The starting design was an 88-residue minibinder that lay against its target, a bacterial helix-turn-helix transcriptional regulator, with two helices. The first helix ran along the target's helical surface, while the second met the segment near its N-terminus.

Target sequence: MARINAKALHEQAMRDDPEYRREYEALEEEYNLVEAMLDARQQAGLTQAQVAERMGVKQPVVAKMEGGKSNVSLDTLKRYAKATGTKIKVEFTRV

Starting binder sequence: MLSESEIEKEARKAFLFHKHALKYVLEELREGKLSLEEAKEIYKEVIDDYNEELMKKIDNPEVKKKLEEKKKEGEKAIEKEYEKIKKR

Folding the sequences together gives this model.
């Protein structure tokens, strides 16, 4: 029987189904930012409250940024980077 | 140990994969390339393969339950599509 495993089907979908690829890549991009922010704070040894204090915002603002699905402006990201002792590097990858 | 956001990311990727796996077998069923039995078997095997690997990473009972519910919904959708095809 024509058997396909999950990995093979995913890889086929990424090649052959533009809607699937677009949705998958959007998910990856959304959480890549969140994970990078978490890593920056954790590497700095800071709590959410400490980052919020450095940014001049209340802690729930930082919690919301780190929870995903948040519209975070570039200016806010720059302030987060400064608070955590990091800088932002952005690349646009040609598709 | 995965964070809550990492668990949410993996769960959303799993739901996207379930949606695509269903689309894949439904297209093959509509084109007459798969029988009803074959479509259900392939769907189940692919979903079980994905979910088993995912549970090794996140080991989250709530996500596991939701994925099992999605799997059952997909199996029913395959049967429903077959009934539509048969009536034509």
């Amino acid at each position: 029987m024509a058997r396909i495993n999950a990995k093979a089907l995913h890889e086929q979908a990424m090649r052959d189904d533009p809607e699937y690829r677009r949705e998958y890549e959007a998910l990856e991009e959304e959480y890549n930012l969140v994970e990078a922010m978490l890593d920056a704070r954790q590497q700095a040894g800071l709590t959410q409250a400490q980052v919020a204090e450095r940014m001049g915002v209340k802690q729930p603002v930082v919690a919301k940024m780190e929870g995903g699905k948040s519209n975070v402006s570039l200016d806010t990201l720059k302030r987060y980077a400064k608070a955590t002792g990091t800088k932002i590097k952005v690349e646009f990858t040609r598709v | 140990m995965l964070s809550e956001s990492e668990i949410e990311k993996e769960a959303r990727k799993a739901f996207l994969f379930h949606k695509h796996a269903l689309k894949y077998v439904l297209e093959e069923l509509r084109e007459g390339k798969l029988s009803l039995e074959e479509a259900k078997e392939i769907y189940k095997e692919v979903i079980d393969d994905y979910n088993e690997e995912l549970m090794k990473k996140i080991d989250n009972p709530e996500v596991k339950k939701k994925l099992e519910e999605k799997k059952k919904e997909g199996e029913k959708a395959i049967e429903k599509e077959y009934e539509k095809i048969k009536k034509r």

On the first helix, binder K9 and R12 flanked target Y31, L16 lay against target Y20, E23 and Y24, and F17 covered target A6, L9 and H10. On the second, binder E45 paired with target R3, and D49 hydrogen-bonded to the backbone of target A6.

All structures and binding outcomes described here were computed, and none was measured. Each candidate carried one or more swaps in the binder and was compared with the parent, the best design up to that point, which it replaced only if it came out ahead.

The first candidate, H20R, was predicted to bind about as well as the parent. Histidine had touched target L9, A13, D17 and Y20, with a hydrogen bond to D17. Arginine turned that bond into a salt bridge but lost L9, and the two effects may have cancelled.

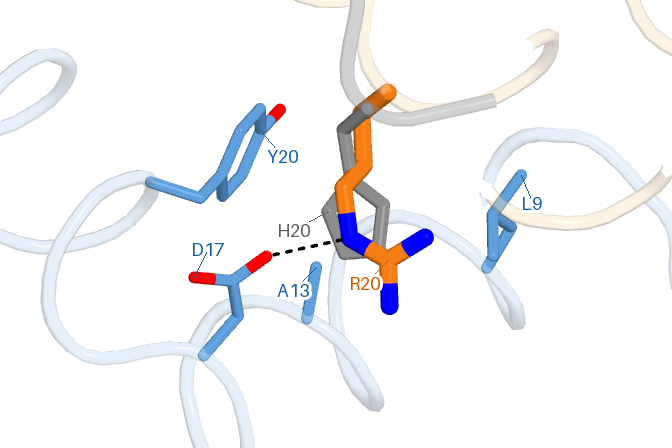
H20R beside target L9, A13, D17 and Y20, with the old side chain in gray, the new one in orange and target residues in blue. In every panel, a dashed line is a polar contact in that particular model; the discussion ignores those that don't recur across predictions.

The R12K swap seemed to do nothing to predicted binding. Arginine had rested against target L27, Y31 and K69, forming a salt bridge to E30 and a hydrogen bond to Y31. Lysine kept only L27. Escaping the like charge of target K69 may have offset the losses.

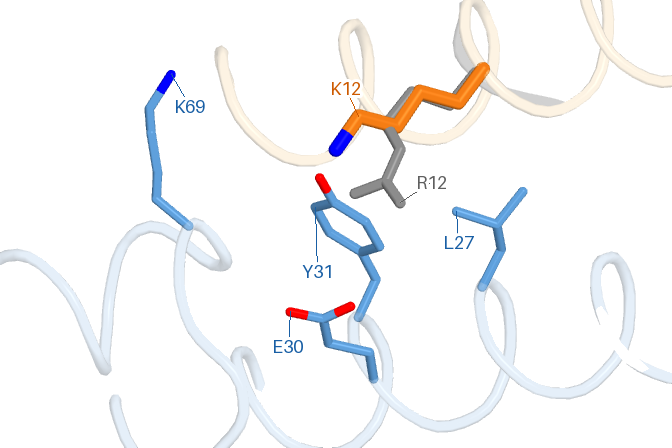
R12K with target L27, E30, Y31 and K69.

With D49E, the modelled affinity stayed about where it was. Glutamate, one methylene longer than aspartate, still touched target A6 and accepted a hydrogen bond from its backbone. A new salt bridge elsewhere, from binder E8 to target K69, brought no evident benefit.

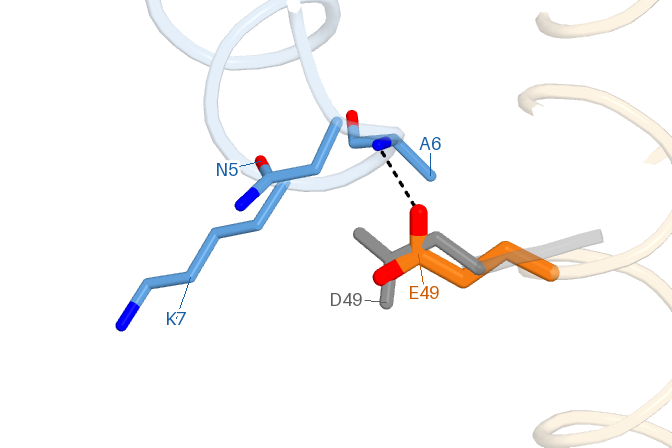
D49E with target N5, A6 and K7.

When E28R was made, recognition of the target was expected to continue unaltered. Binder E28 had no lasting contact with the target, and arginine only grazed target Q12. The charge reversal probably lay too far toward the rim to matter.

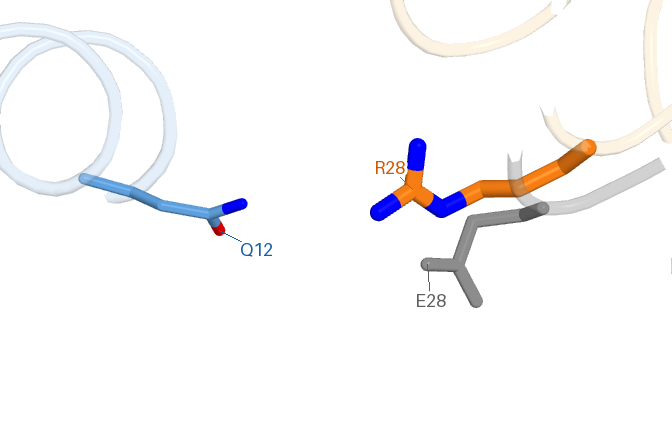
E28R with target Q12.

Against the parent, Y24F was computed to bind about equally well. Either ring at this position on the binder's first helix rested on target L9, suggesting that the tyrosine hydroxyl contributed little.

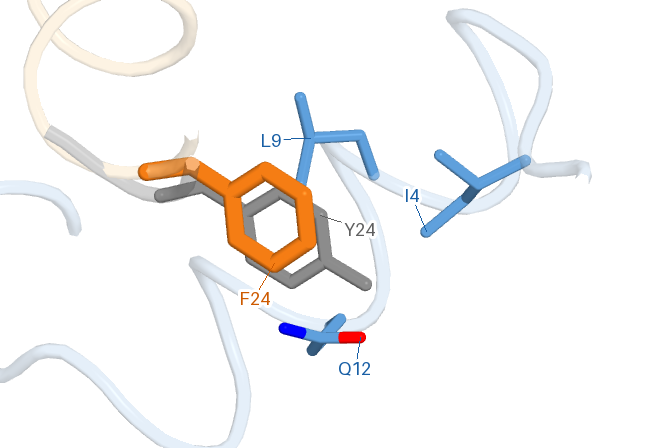
Y24F with target I4, L9 and Q12.

The K9L swap appeared to help predicted binding, and this candidate became the parent. Lysine had leaned on target Y31 and formed a salt bridge with E35. Leucine gave up that bridge and settled against target E30, Y31 and V34. The neighbors shifted too: binder E6 and E10 now met target Y31, while S5 and E8 left it and R12 lost its hydrogen bond to it. An aromatic ring and a valine offer a nonpolar surface, and covering it was probably worth more than an ion pair, which must compete with water.

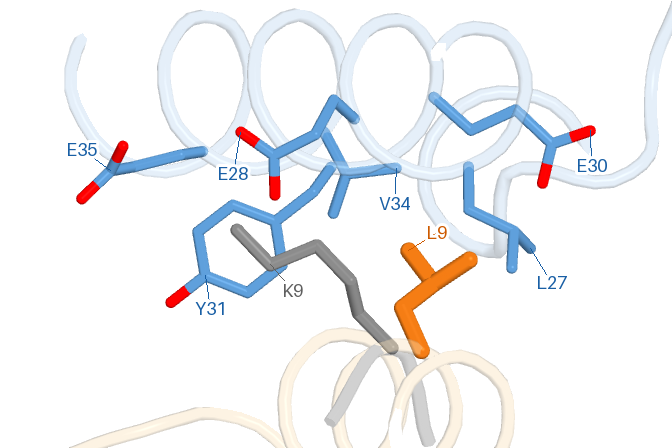
K9L with target L27, E28, E30, Y31, V34 and E35.

With L9I + R12H + L16Y, the predicted affinity held roughly steady, so the K9L design remained the parent. Isoleucine kept target E30 and Y31 but exchanged V34 for L27. Histidine retained target L27 without arginine's salt bridge to E30. Tyrosine kept target Y20 and E23 and traded Y24 for L27, while binder Y50 gained a hydrogen bond to target Y24. Gains and losses among the three swaps could not be separated.

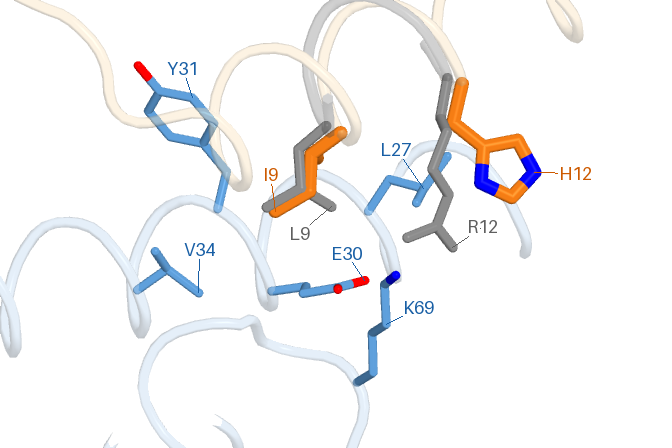
L9I and R12H with target L27, E30, Y31, V34 and K69.

Once L9R + Y24L was introduced, modelled recognition deteriorated. Arginine resembled the original lysine, touching target Y31 and pairing with E35 while abandoning E30 and V34. Binder E8 and R12 returned to target Y31, and E6 and E10 withdrew. At binder position 24, leucine kept target L9 but exchanged I4 for M1. Undoing the nonpolar fit at position 9 was a plausible cause, although the loss of the ring at 24 may have contributed.

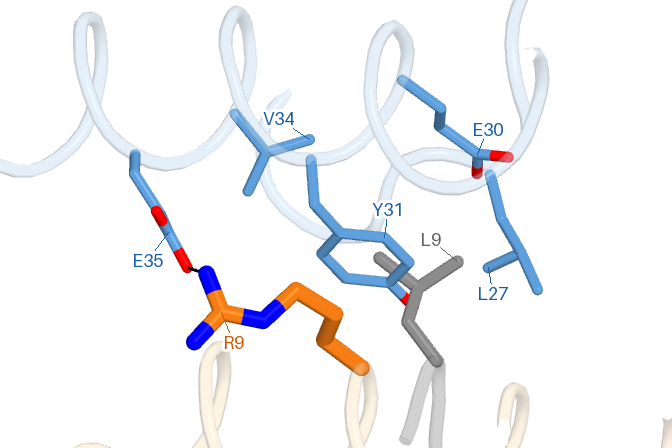
L9R with target L27, E30, Y31, V34 and E35.

Compared with the parent, L2V + D49L was predicted to bind far worse. Binder L2, in a loop, had only brushed target Y31, and valine made no lasting contact. Leucine at 49, whose side chain cannot accept a hydrogen bond, lost target A6 altogether. Binder E10 also left target Y31, and new contacts from binder E8, R12 and K19 to target K69, G68 and E23, respectively, did not compensate. The missing backbone bond seemed the likelier cause, though neither swap was tested alone.

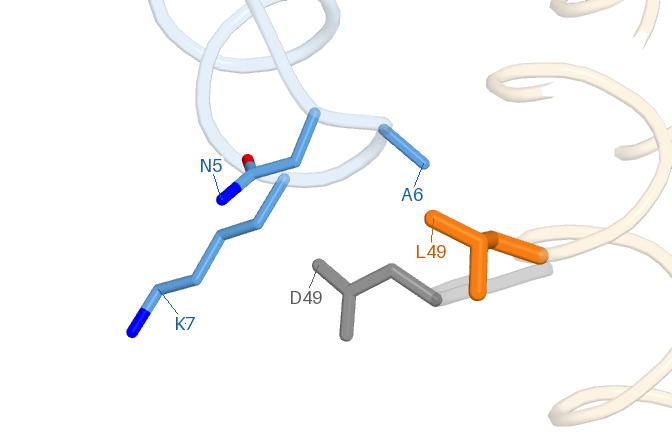
D49L with target N5, A6 and K7.

The E10L + H20R pair seemed to help in the predictions, and both swaps passed into the new parent. Leucine replaced glutamate against target Y31, giving the ring a nonpolar neighbor and removing a negative charge near an acidic stretch of the target. Arginine again formed a salt bridge with target D17, keeping A13 and Y20 and losing L9. Since H20R had been neutral earlier, E10L was the more probable source of the gain, but that earlier test had used a different parent.

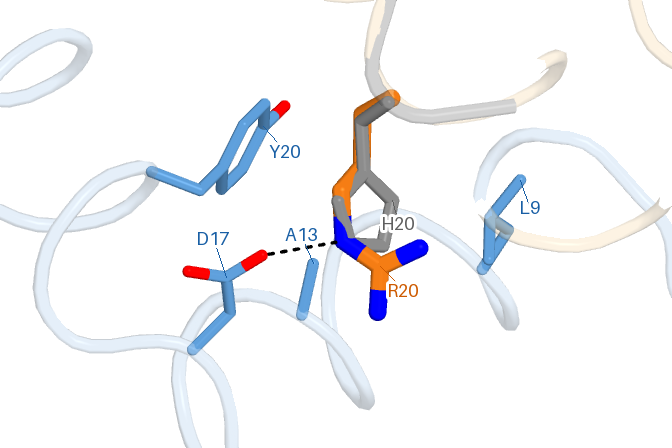
H20R with target L9, A13, D17 and Y20.

With D49E on this new parent, the computed affinity was essentially unchanged, and the swap was not kept. As before, both acids touched target A6 and bonded to its backbone, so the site apparently accommodated either length.

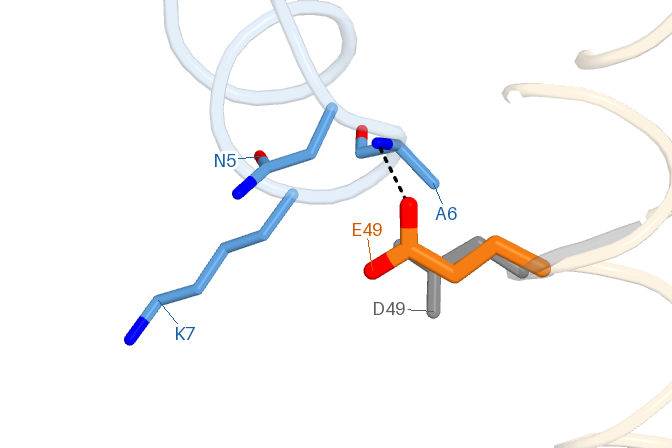
D49E beside target N5, A6 and K7.

After L29F, recognition was expected to remain much the same. Neither leucine nor phenylalanine at this point on the binder's first helix made steady contact with the target, so the added nonpolar surface had no partner there.

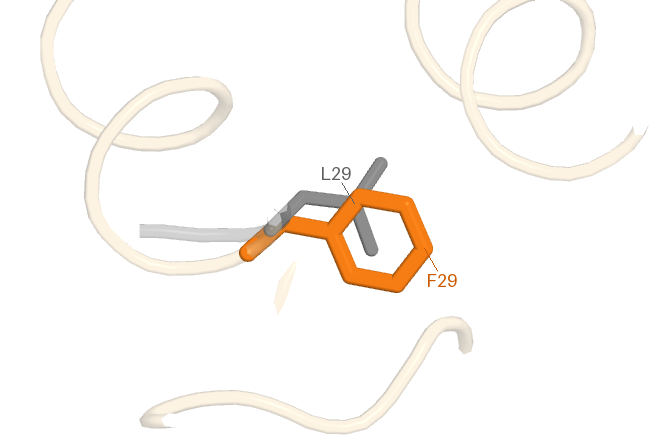
L29F, with no target residue close enough to be drawn.

Relative to the parent, L9I + V46A + D49E was predicted to bind better, and all three swaps were carried forward. Isoleucine covered target E30, Y31 and V34, as leucine had, and glutamate preserved the bond to the backbone of target A6. Valine at 46 had touched target I4, N5 and A6, whereas alanine only skimmed A6, and binder Y50 lost its contact with that residue. The contacts did not explain the gain. D49E alone had been neutral on the same parent, which pointed to the other swaps or to the combination.

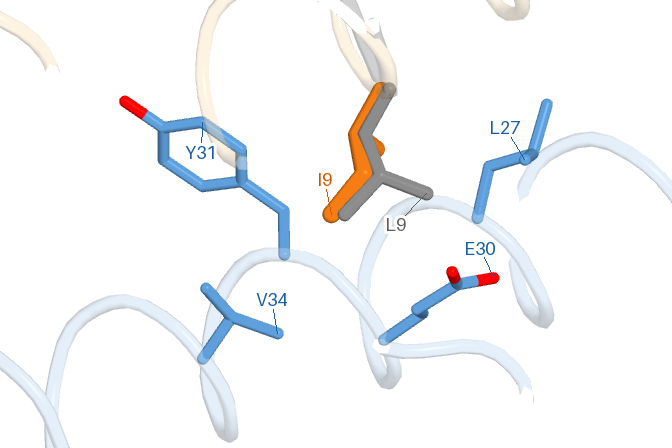
L9I with target L27, E30, Y31 and V34.

The I9V + Y24N pair appeared to hurt modelled binding. Valine, a carbon shorter than isoleucine, kept target E30 and Y31 but no longer reached V34. Asparagine kept target L9 but lost I4, placing a small polar group where a ring had met nonpolar side chains. Binder R20 packed less against target D17, and binder E45 lost its salt bridge to target R3. Both swaps reduced nonpolar coverage, and either could have been responsible.

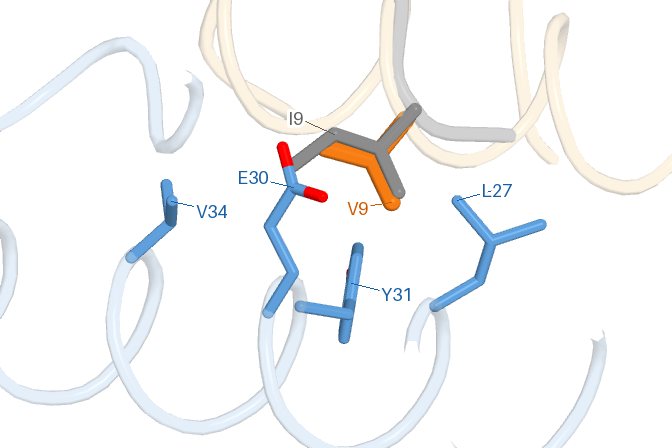
I9V with target L27, E30, Y31 and V34.

With K23D + I42L, the predicted affinity stayed near that of the parent, which was retained. Aspartate at 23 gave up lysine's salt bridge to target D17. On the second helix, leucine rested against target I4, where isoleucine had only brushed A2 and I4, and the bridge between binder E45 and target R3 disappeared. Either these ion pairs were worth little or the closer packing made up for them.

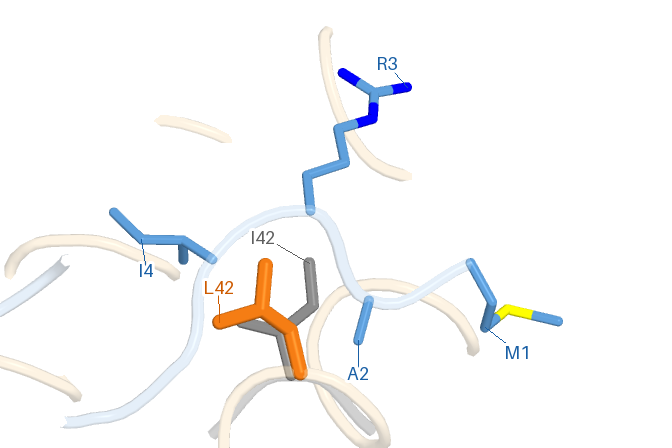
I42L with target M1, A2, R3 and I4.

When E6D was made, computed recognition deteriorated sharply. Glutamate, near the start of the binder's first helix, had lain against target Y31 and L38 despite the like charge of target E35. Aspartate kept Y31 and remained close to E35 but fell short of L38, and a new contact between binder E8 and target K69 did not make up for it. The shorter chain seemed to retain the electrostatic cost while losing useful packing. Aspartate also favors helices less than glutamate does, which may have added to the large effect of this chemically conservative swap.

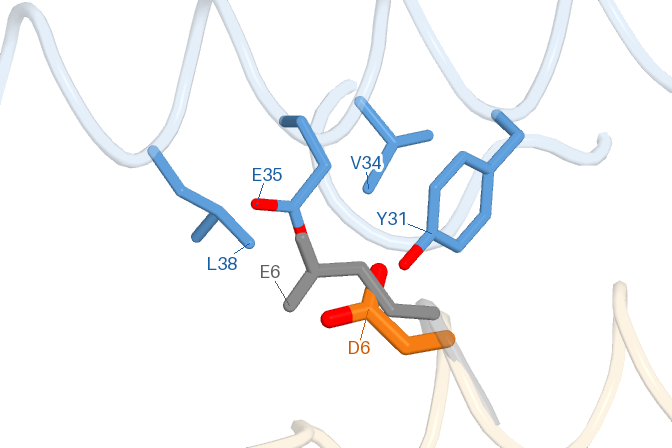
E6D with target Y31, V34, E35 and L38.

Set against the parent, K13A + E49Q was predicted to bind about equally well and was not adopted. Lysine had touched target Y24 and L27 and paired with E28. Alanine barely reached target L27, although binder I9 now packed against it. Glutamine kept the contact and backbone bond with target A6, suggesting that position 49 needed an acceptor oxygen more than a negative charge.

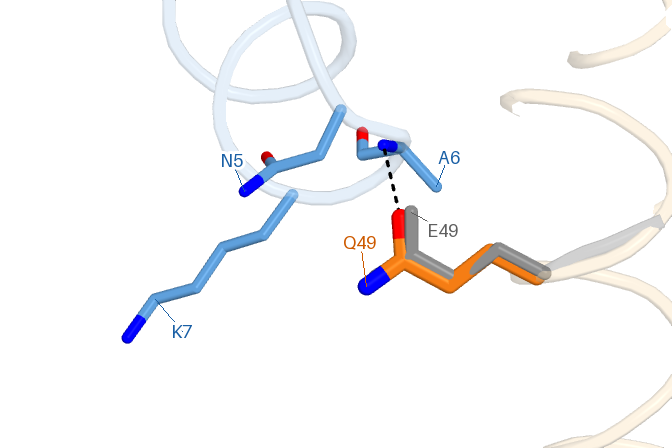
E49Q with target N5, A6 and K7.

The E45F swap seemed to make no difference to predicted binding. Phenylalanine exchanged the salt bridge with target R3 for packing against N5, while binder Y24 met target Q12 and binder Y50 regained target A6. The new packing may simply have balanced the lost ion pair.

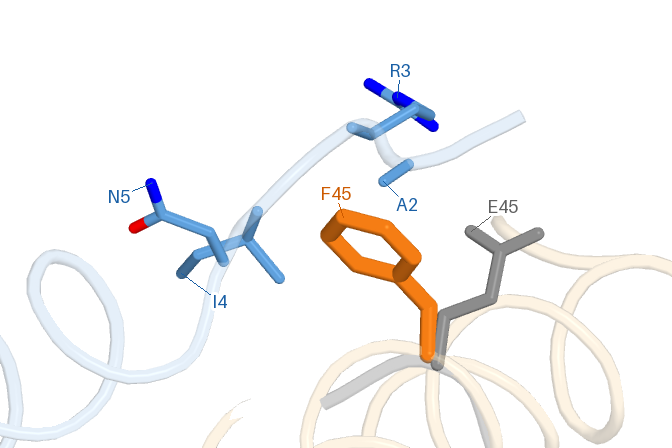
E45F with target A2, R3, I4 and N5.

The best design overall was therefore the parent produced by L9I + V46A + D49E. It differed from the start by K9I + E10L + H20R + V46A + D49E, had a confidently modelled interface, and was predicted to bind far better than the starting design.

Final binder sequence: MLSESEIEILARKAFLFHKRALKYVLEELREGKLSLEEAKEIYKEAIDEYNEELMKKIDNPEVKKKLEEKKKEGEKAIEKEYEKIKKR

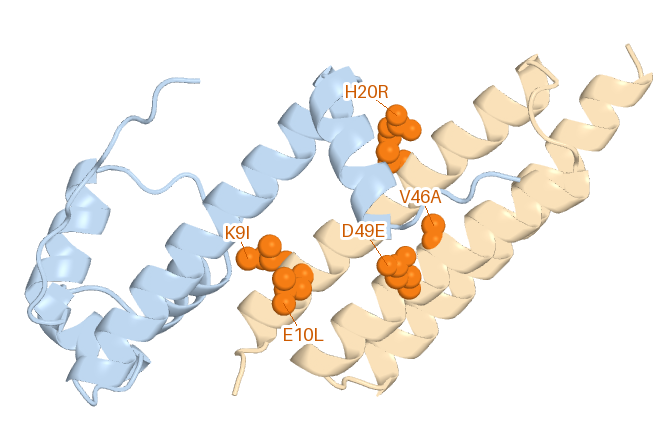
The final complex, with the target in pale blue, the binder in pale orange and the side chains that differ from the start as orange spheres.

Taken together, the predictions favored nonpolar coverage of the surface around target Y31, V34 and L38. Binder position 9 did best with leucine or isoleucine, and leucine at 10 probably added to that coverage. Position 6 favored glutamate, which was long enough to reach target L38. Further along, binder L16 and F17 held the middle of the interface against target Y20 and Y24 and target A6, L9 and H10, respectively, although neither was varied alone. Binder position 24 accepted tyrosine or phenylalanine against target L9. On the second helix, position 49 appeared to need a hydrogen-bond acceptor for the backbone of target A6, which aspartate, glutamate and glutamine all supplied.

Salt bridges were more negotiable. Those from binder positions 12, 13, 23 and 45 were each lost in a candidate with little net change, and histidine or arginine could face target D17 from position 20. Swaps at 28 and 29, at or beyond the rim, achieved nothing. The predictions argued most directly against shortening binder E6 to aspartate. With less certainty, since most of the evidence came from combined swaps, they also disfavored a charged or undersized side chain at 9, the loss of the aromatic ring at 24, and a nonpolar side chain at 49.